The target is a phage tail terminator family protein from Aeromonas.

Target sequence: MLEAAIIKIIKTSLNIDAYLGMVPEKAKRPALAMLTLNTTCRGSIERTETQRRDVIITFKVHANSTMEAKQIQAKLTRLFGDNFFDQDGIDYRYEMITTVVGANDTFAGTDYTASVDVHFNITETPLQ

Starting minibinder sequence: MTRAERKERLKERLERRYEAGFERLRRRLRRTPASDPARRQRIKRAIVRLAKAFDRVMDWLEAQ

Computed backbone of the complex, before any changes:
Amino acid sequence: MLEAAIIKIIKTSLNIDAYLGMVPEKAKRPALAMLTLNTTCRGSIERTETQRRDVIITFKVHANSTMEAKQIQAKLTRLFGDNFFDQDGIDYRYEMITTVVGANDTFAGTDYTASVDVHFNITETPLQ
Amino acid sequence: MTRAERKERLKERLERRYEAGFERLRRRLRRTPASDPARRQRIKRAIVRLAKAFDRVMDWLEAQ
Repeated sequence: MLEAAIIKIIKTSLNIDAYLGMVPEKAKRPALAMLTLNTTCRGSIERTETQRRDVIITFKVHANSTMEAKQIQAKLTRLFGDNFFDQDGIDYRYEMITTVVGANDTFAGTDYTASVDVHFNITETPLQ
Repeated sequence: MTRAERKERLKERLERRYEAGFERLRRRLRRTPASDPARRQRIKRAIVRLAKAFDRVMDWLEAQ
């Protein structure tokens, strides 16, 4: 699953836990909530089961302070700003070209939060 | 052949060229050892540049 691969990249690179949709109430902070917007597949897949997708994922930072939230936002921006990742999931290898397409401060209405929007250009190849 | 058909055929040719270039860079990255992270990062940046160049050309073509 794509999101699981991304969660692993974030854990390996930043040592931060990420969760689909929302951060559980009891989960240790800092943590990320992930919201995925999936864009339709494209490209050539002749003679292979390789699939290409474009998705935008919003990462919402939940931190113990405003300063921590902004520091993590900066780390996500550096991690995913114009970068490439190769990550194996259970059934697929994911190759990801990443670009930051937005970074927002949401502190006016939600203390200790900040967000980063990342575009993922993904190639999925079945593991043999 | 219609204008729309010529445009679609040109898109397909450009996609094939992009995929070939991306595959060459992916292979180079996989052959580059983890002990040389600077070279790996340079290849990663080349992949990103290729993808951005392809997106610009496809955007231009779609506008035609």

Every complex described here is a computed model, and every binding outcome is predicted rather than measured.

## Trial 1: L29 and K44

What happens when the binder takes L29->I/K44->Y, a swap in each of its two helices?

It is predicted to bind far more weakly. Binder L29 in helix 1 and K44 in helix 2 both rest against the target's F84, and the variant has no reliable docked position. Branching nearer the backbone at 29, or a stiff ring at 44, may fit poorly around that phenylalanine. The starting design remains the running best.

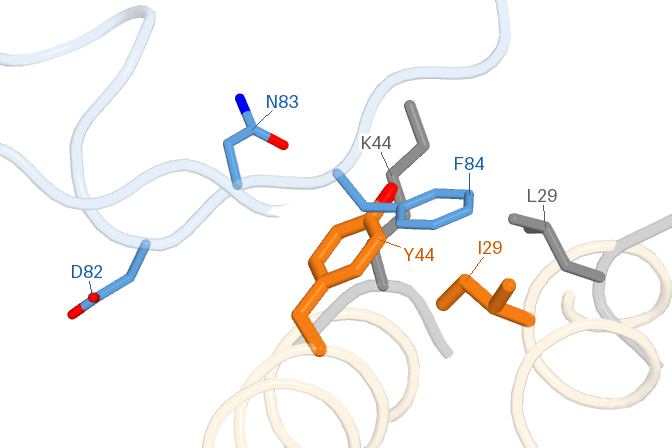
L29->I/K44->Y near target D82, N83 and F84, with old side chains in gray, new ones in orange and target residues in blue. Only one of the repeated predictions is pictured each time, with dashes for its possible hydrogen bonds; the discussion ignores those that don't recur across predictions.

## Trial 2: L29 and R30

How does the binder fare with the neighboring helix 1 swaps L29->V/R30->H?

It ranks lower, and its placement becomes uncertain. Binder R30 has no lasting contact to lose, so suspicion falls on position 29, where valine may be too short to reach target F84 as leucine does.

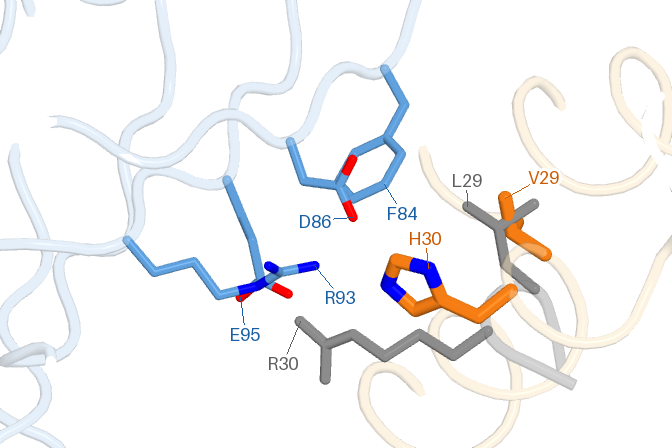
L29->V/R30->H beside target F84, D86, R93 and E95.

## Trial 3: Q41 and I47

What does Q41->S/I47->R do in the binder's second helix?

It makes a far poorer predicted binder. Binder Q41 only grazes target N83, but I47 sits against the hydrophobic target pair F84 and I97. Burying a charge there is probably costly, which could explain why no convincing complex emerges.

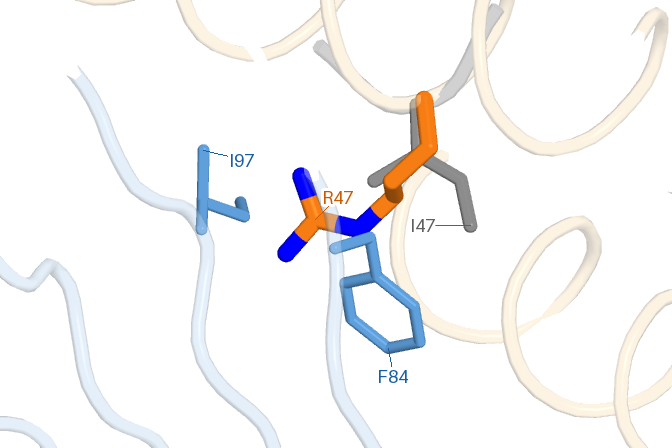
I47->R near target F84 and I97, with the variant overlaid on the earlier design's pose.

## Trial 4: I47 and V48

How does I47->Y/V48->N, also in helix 2, compare with the running best?

The variant ranks far lower and cannot be placed reliably. Tyrosine may be too bulky for the spot that binder I47 fills beside target F84 and I97. Asparagine also replaces the compact nonpolar surface that binder V48 sets against target D82 and N83. Either swap could be responsible.

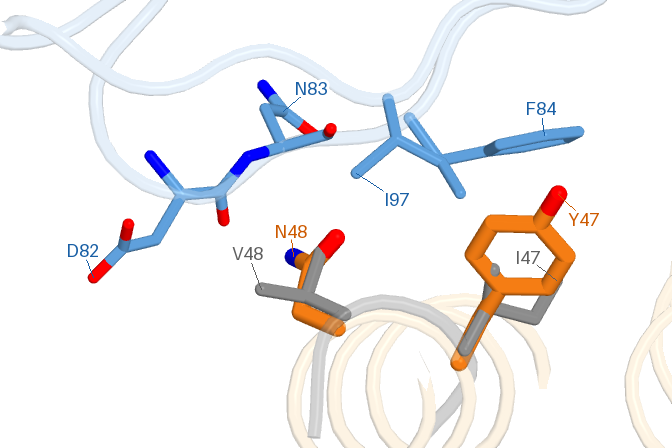
I47->Y/V48->N superimposed on the earlier pose, with target D82, N83, F84 and I97.

## Trial 5: K44 and I47

What follows from giving the binder K44->F/I47->N?

Predicted binding is much worse, with no settled arrangement on the target. Both original side chains touch target F84. A phenylalanine could in principle do so too, but the small, polar asparagine seems a poor substitute for isoleucine against target F84 and I97.

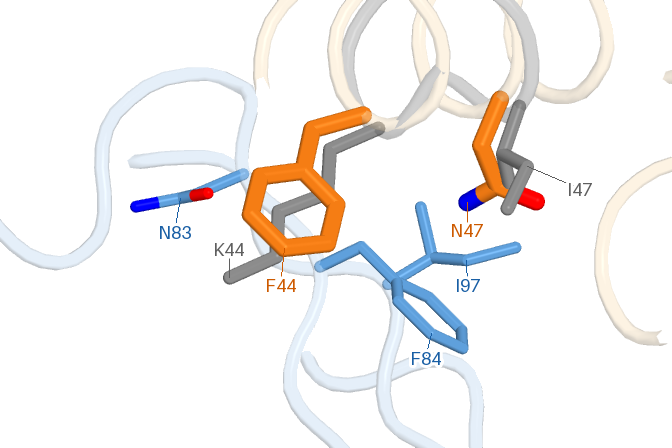
K44->F/I47->N laid over the earlier pose, beside target N83, F84 and I97.

## Trial 6: R26 and K44

How does the binder respond to two histidines, R26->H/K44->H?

It is predicted to bind far worse. Binder R26, in helix 1, lies against target E95 and forms a salt bridge with it, while binder K44 leans on target F84. Histidine is shorter than either and mostly uncharged, so it may fill neither role, though the modeled complex is too uncertain to tell.

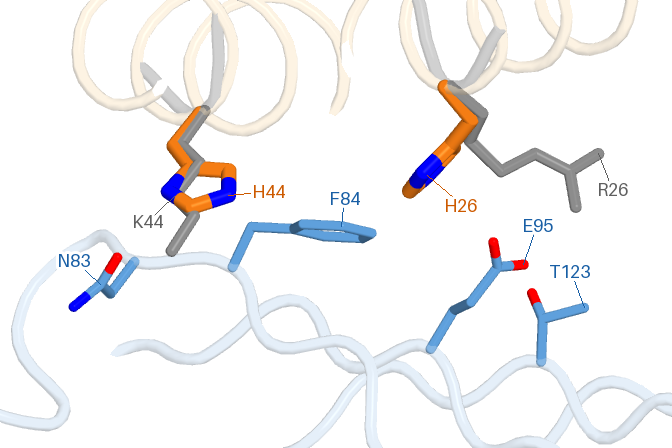
R26->H/K44->H placed on the earlier pose, near target N83, F84, E95 and T123.

## Trial 7: K44 and I47

What if both replacements are nonpolar, as in K44->M/I47->L?

The design ranks far lower and lacks a dependable binding position. Methionine resembles lysine without its charge, and leucine is an isomer of isoleucine. The result suggests that hydrophobicity alone is insufficient around target F84, and that the binder's charge at 44, its shape at 47, or both matter.

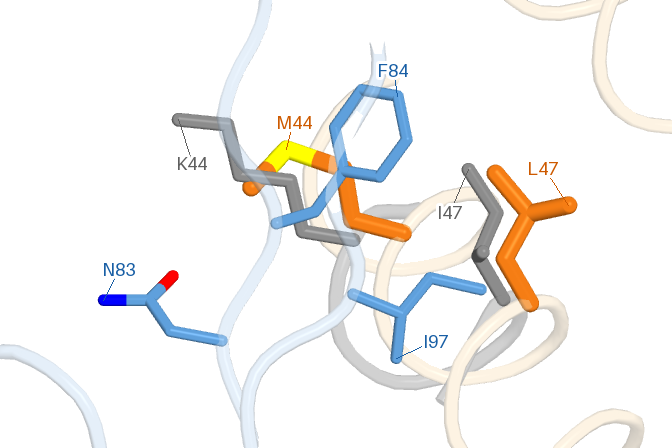
K44->M/I47->L next to target N83, F84 and I97.

## Trial 8: R17 and R30

Where does R17->P/R30->Y, in helix 1, leave the binder?

It ranks about the same, and neither swap is kept. Neither position holds a steady contact before or after, although binder R26 stops packing against target E95. Proline usually strains a helix, but the pair shows no net cost.

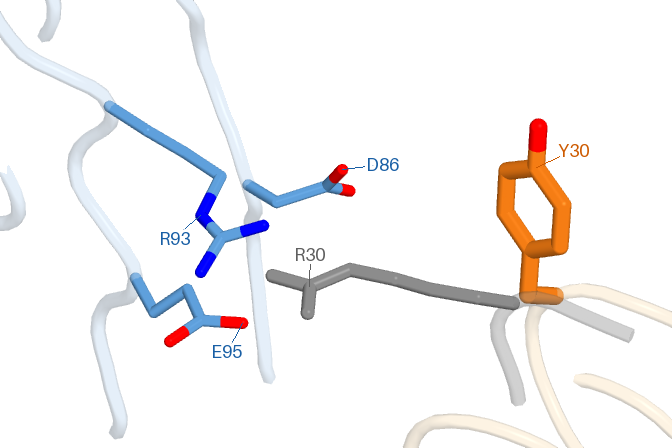
R30->Y with target D86, R93 and E95.

## Trial 9: R30 and V48

What comes of shrinking two binder side chains with R30->G/V48->A?

The variant is predicted to bind much more weakly, and its docking is unreliable. Alanine offers less surface than valine to target D82 and N83. Binder R30 has no stable partner, but glycine could loosen helix 1, so the loss cannot be assigned to position 48 alone.

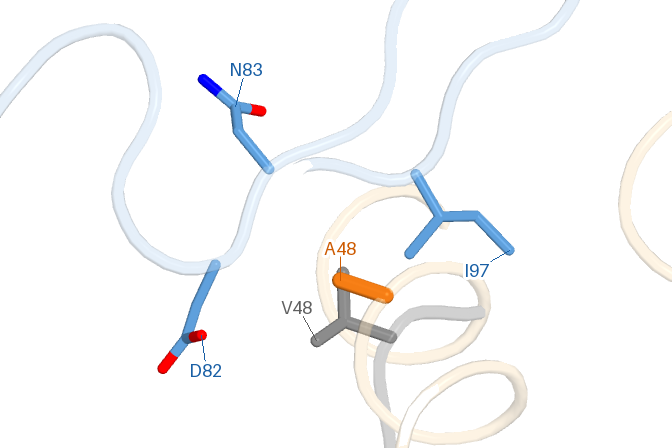
V48->A overlaid on the earlier pose, near target D82, N83 and I97.

## Trial 10: E19 and I47

Each swap in E19->D/I47->V removes one carbon from the binder; what is the effect?

Predicted binding is weaker. In helix 1, binder E19 only brushes target R52, whereas D19 rests on target I45. Binder V47 still meets target F84 and I97, and binder F22 gains contact with target T123. These contacts do not explain the drop, though valine may fill its space less fully.

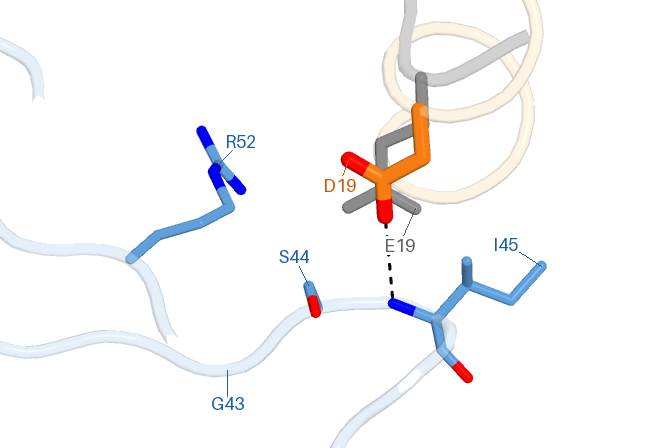
E19->D beside target G43, S44, I45 and R52.

## Trial 11: E19 and I47

How does the related pair E19->G/I47->V perform?

It also ranks below the running best. Binder G19 just grazes target I45, and V47 retains its target partners F84 and I97. The binder shifts, and its D55 gains a salt bridge to target R52. The valine shared with trial 10 is a plausible cause of both losses, but it is not tested alone.

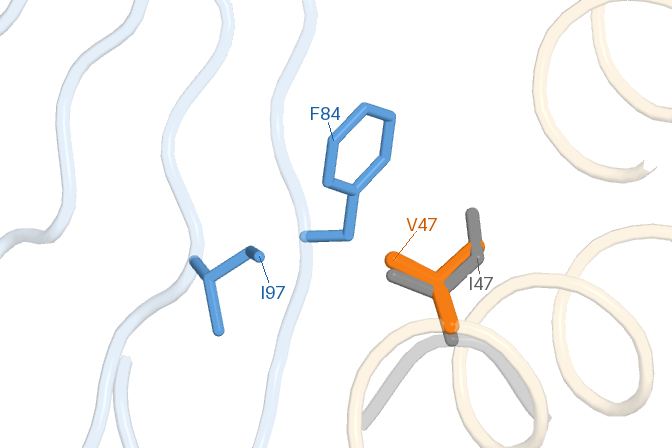
I47->V against target F84 and I97.

## Trial 12: E19 and L29

What does E19->T/L29->R do in the binder's first helix?

It gives a poorer predicted binder, with no trustworthy placement. Threonine removes a negative charge near target R52, while arginine puts a charged group where leucine meets target F84. Both changes could be unfavorable.

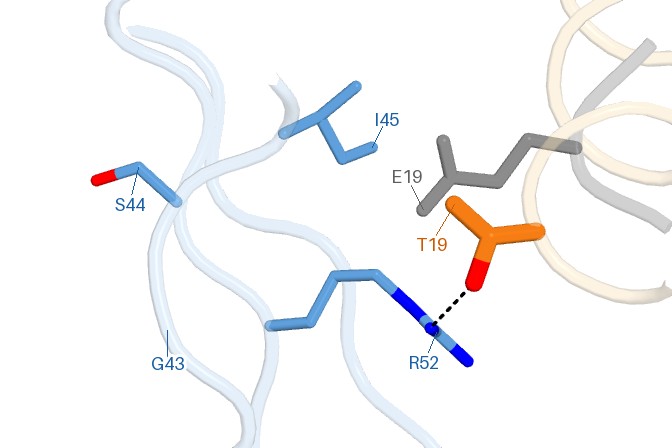
E19->T near target G43, S44, I45 and R52.

## Trial 13: F22 and V57

How does the binder fare with F22->Y/V57->A?

It is predicted to bind more tightly, and both swaps enter the running best. In helix 1, tyrosine preserves the ring contact with target F84 and adds a hydrogen bond to target E95. Binder position 57, in helix 2, has no steady contact either way, so the new hydroxyl is the likelier cause. The gain comes despite binder R26 now lying near the like charge of target R93.

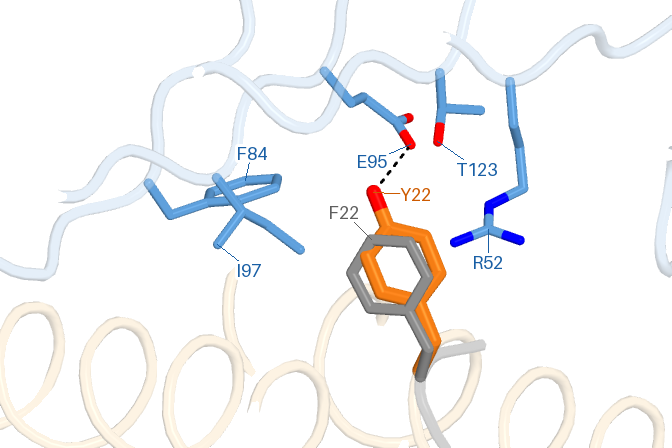
F22->Y among target R52, F84, E95, I97 and T123.

## Trial 14: R26 and D55

What happens when R26->Q/D55->L removes two charges from the new running best?

The variant ranks far lower. In the running best, binder R26 pairs with target E95, and binder D55 in helix 2 pairs with target R42. Neutral replacements cannot form these salt bridges, which may be why no clear docked position remains.

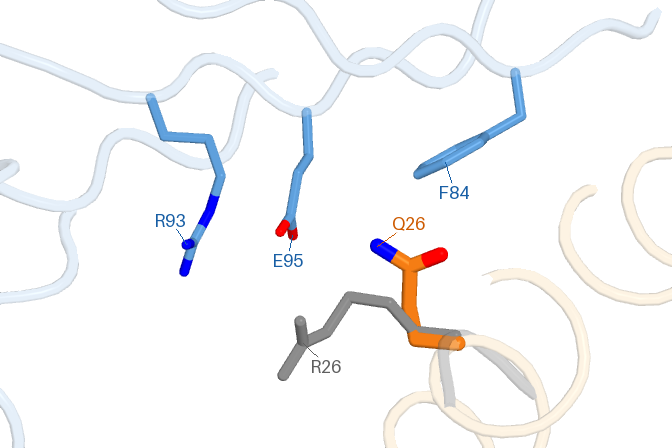
R26->Q superimposed on the earlier pose, with target F84, R93 and E95.

## Trial 15: E15 and Y22

What is the result of E15->W/Y22->H in helix 1?

The design is predicted to bind worse. Binder W15 reaches target I45 and R52, where E15 has no regular contact, and binder H22 keeps both the packing on target F84 and the hydrogen bond to target E95. The contacts leave the loss unexplained, although histidine's smaller, more polar ring may be a weaker partner for phenylalanine.

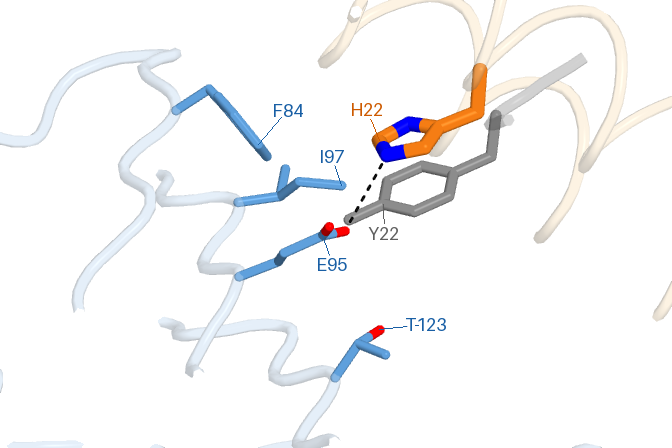
Y22->H beside target F84, E95, I97 and T123.

## Trial 16: K44 and D55

How does K44->Q/D55->W, in helix 2, change the ranking?

The variant ranks lower. Binder Q44 still touches target F84, and W55 trades the salt bridge with target R42 for packing on target I97, H119 and N121. Binder E19 gains a salt bridge to target R52, while binder Y22 loses contact with target F84. The added contacts apparently do not make up for what is given up.

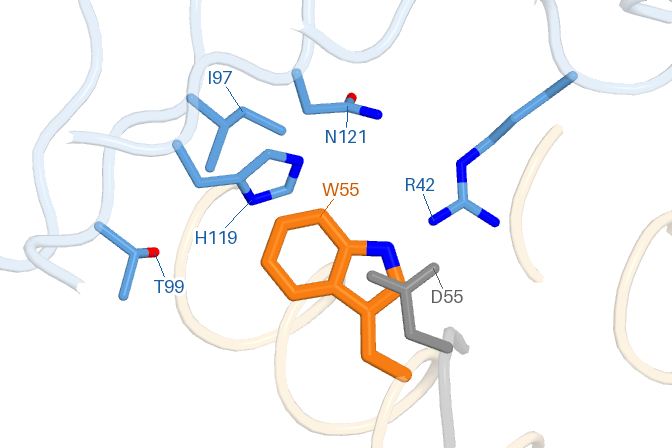
D55->W near target R42, I97, T99, H119 and N121.

## Trial 17: R45 and A51

What does R45->Q/A51->Y do in the same binder helix?

It yields a better predicted binder, and both swaps are carried forward. Binder A51 touches target I97, and tyrosine extends that contact to target N121. Binder Q45 lightly meets target D82 and N83, where R45 has no steady partner. Elsewhere, binder R26 gains a hydrogen bond to target T125 and is no longer close to target R93, while binder Y22 loses its packing on target F84. The ring's broader coverage at 51 may drive the gain, but its share is not isolated.

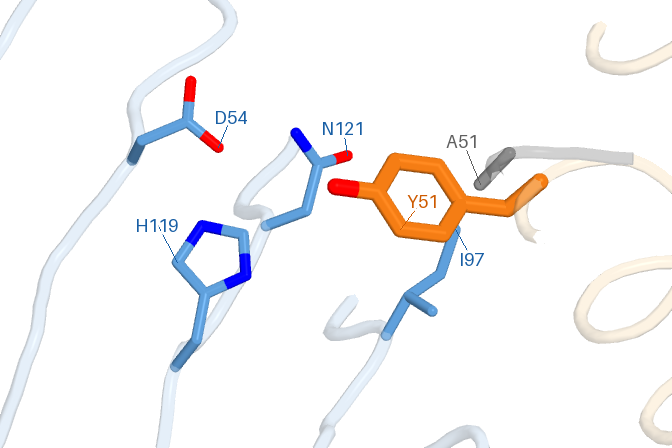
A51->Y with target D54, I97, H119 and N121.

## Trial 18: E19 and R30

How do two previously seen swaps, E19->D/R30->Y, behave on this running best?

Together they are predicted to improve binding, and both are kept. Binder E19 by now forms a salt bridge with target R52; aspartate preserves it and also rests on target I45. Binder Y30, unlike R30, lies against target R93 and hydrogen-bonds to target E95. Binder R26 packs on target E95 again, but returns near target R93 and loses its bond to target T125.

Neither swap is part of a gain in trials 8 and 10, which suggests that their value depends on the accompanying changes.

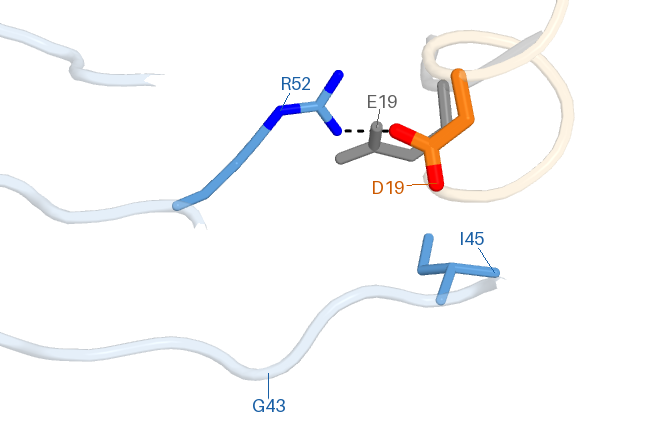
E19->D next to target G43, I45 and R52.

## Trial 19: E15 and L29

What follows from E15->H/L29->M in the binder's first helix?

Predicted binding is about unchanged, so the running best stands. Binder H15 gains a contact with target G43, and M29 takes over leucine's contact with target F84. Binder R40 and K44 form salt bridges to target D86, and binder Y30 settles against target E95, but binder Q45 loses a hydrogen bond to the backbone of target D82. More contacts need not mean a higher rank.

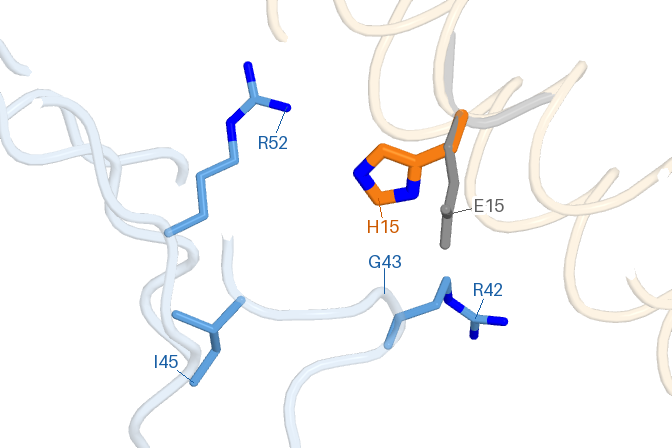
E15->H near target R42, G43, I45 and R52.

## What the target wants

The best design overall comes from trial 18. It carries E19->D/F22->Y/R30->Y/R45->Q/A51->Y/V57->A, has a confidently modeled interface, and is predicted to bind far more tightly than the start.

Final sequence: MTRAERKERLKERLERRYDAGYERLRRRLYRTPASDPARRQRIKQAIVRLYKAFDRAMDWLEAQ

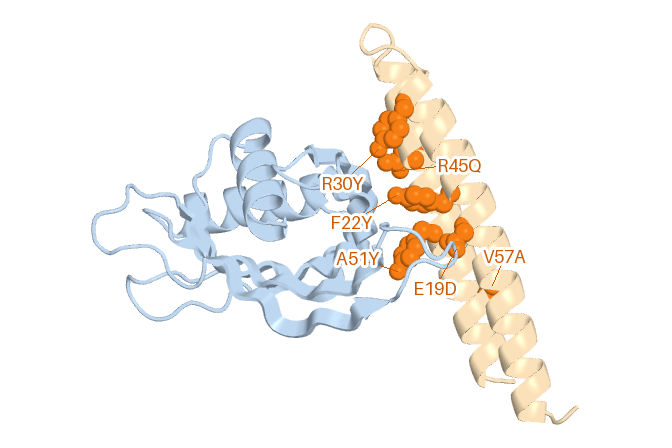
The final complex, with the target in pale blue, the binder in pale orange and side chains that differ from the start as orange spheres.

The predictions favor a closely fitted surface over target F84 and I97. Binder Y22, L29, K44 and I47 surround F84 in the final model, while binder I47 and Y51 cover I97, with Y51 extending to target N121. Alongside them, binder V48 rests on target D82 and N83, and target D82 takes a salt bridge from binder K52 and a backbone hydrogen bond from binder Q45.

Around that center, the predictions favor complementary charges and rings that can hydrogen-bond. Target E95 is met by arginine at binder position 26 and tyrosines at 22 and 30. Target R52 is met by binder D19 and the ring of binder Y18.

They disfavor replacing binder I47, even with leucine or valine, or giving up binder R26, K44, V48 or D55. At binder position 29, methionine appears tolerated, while variants with isoleucine, valine or arginine rank lower. Because all swaps come in pairs, these preferences for individual positions remain inferences.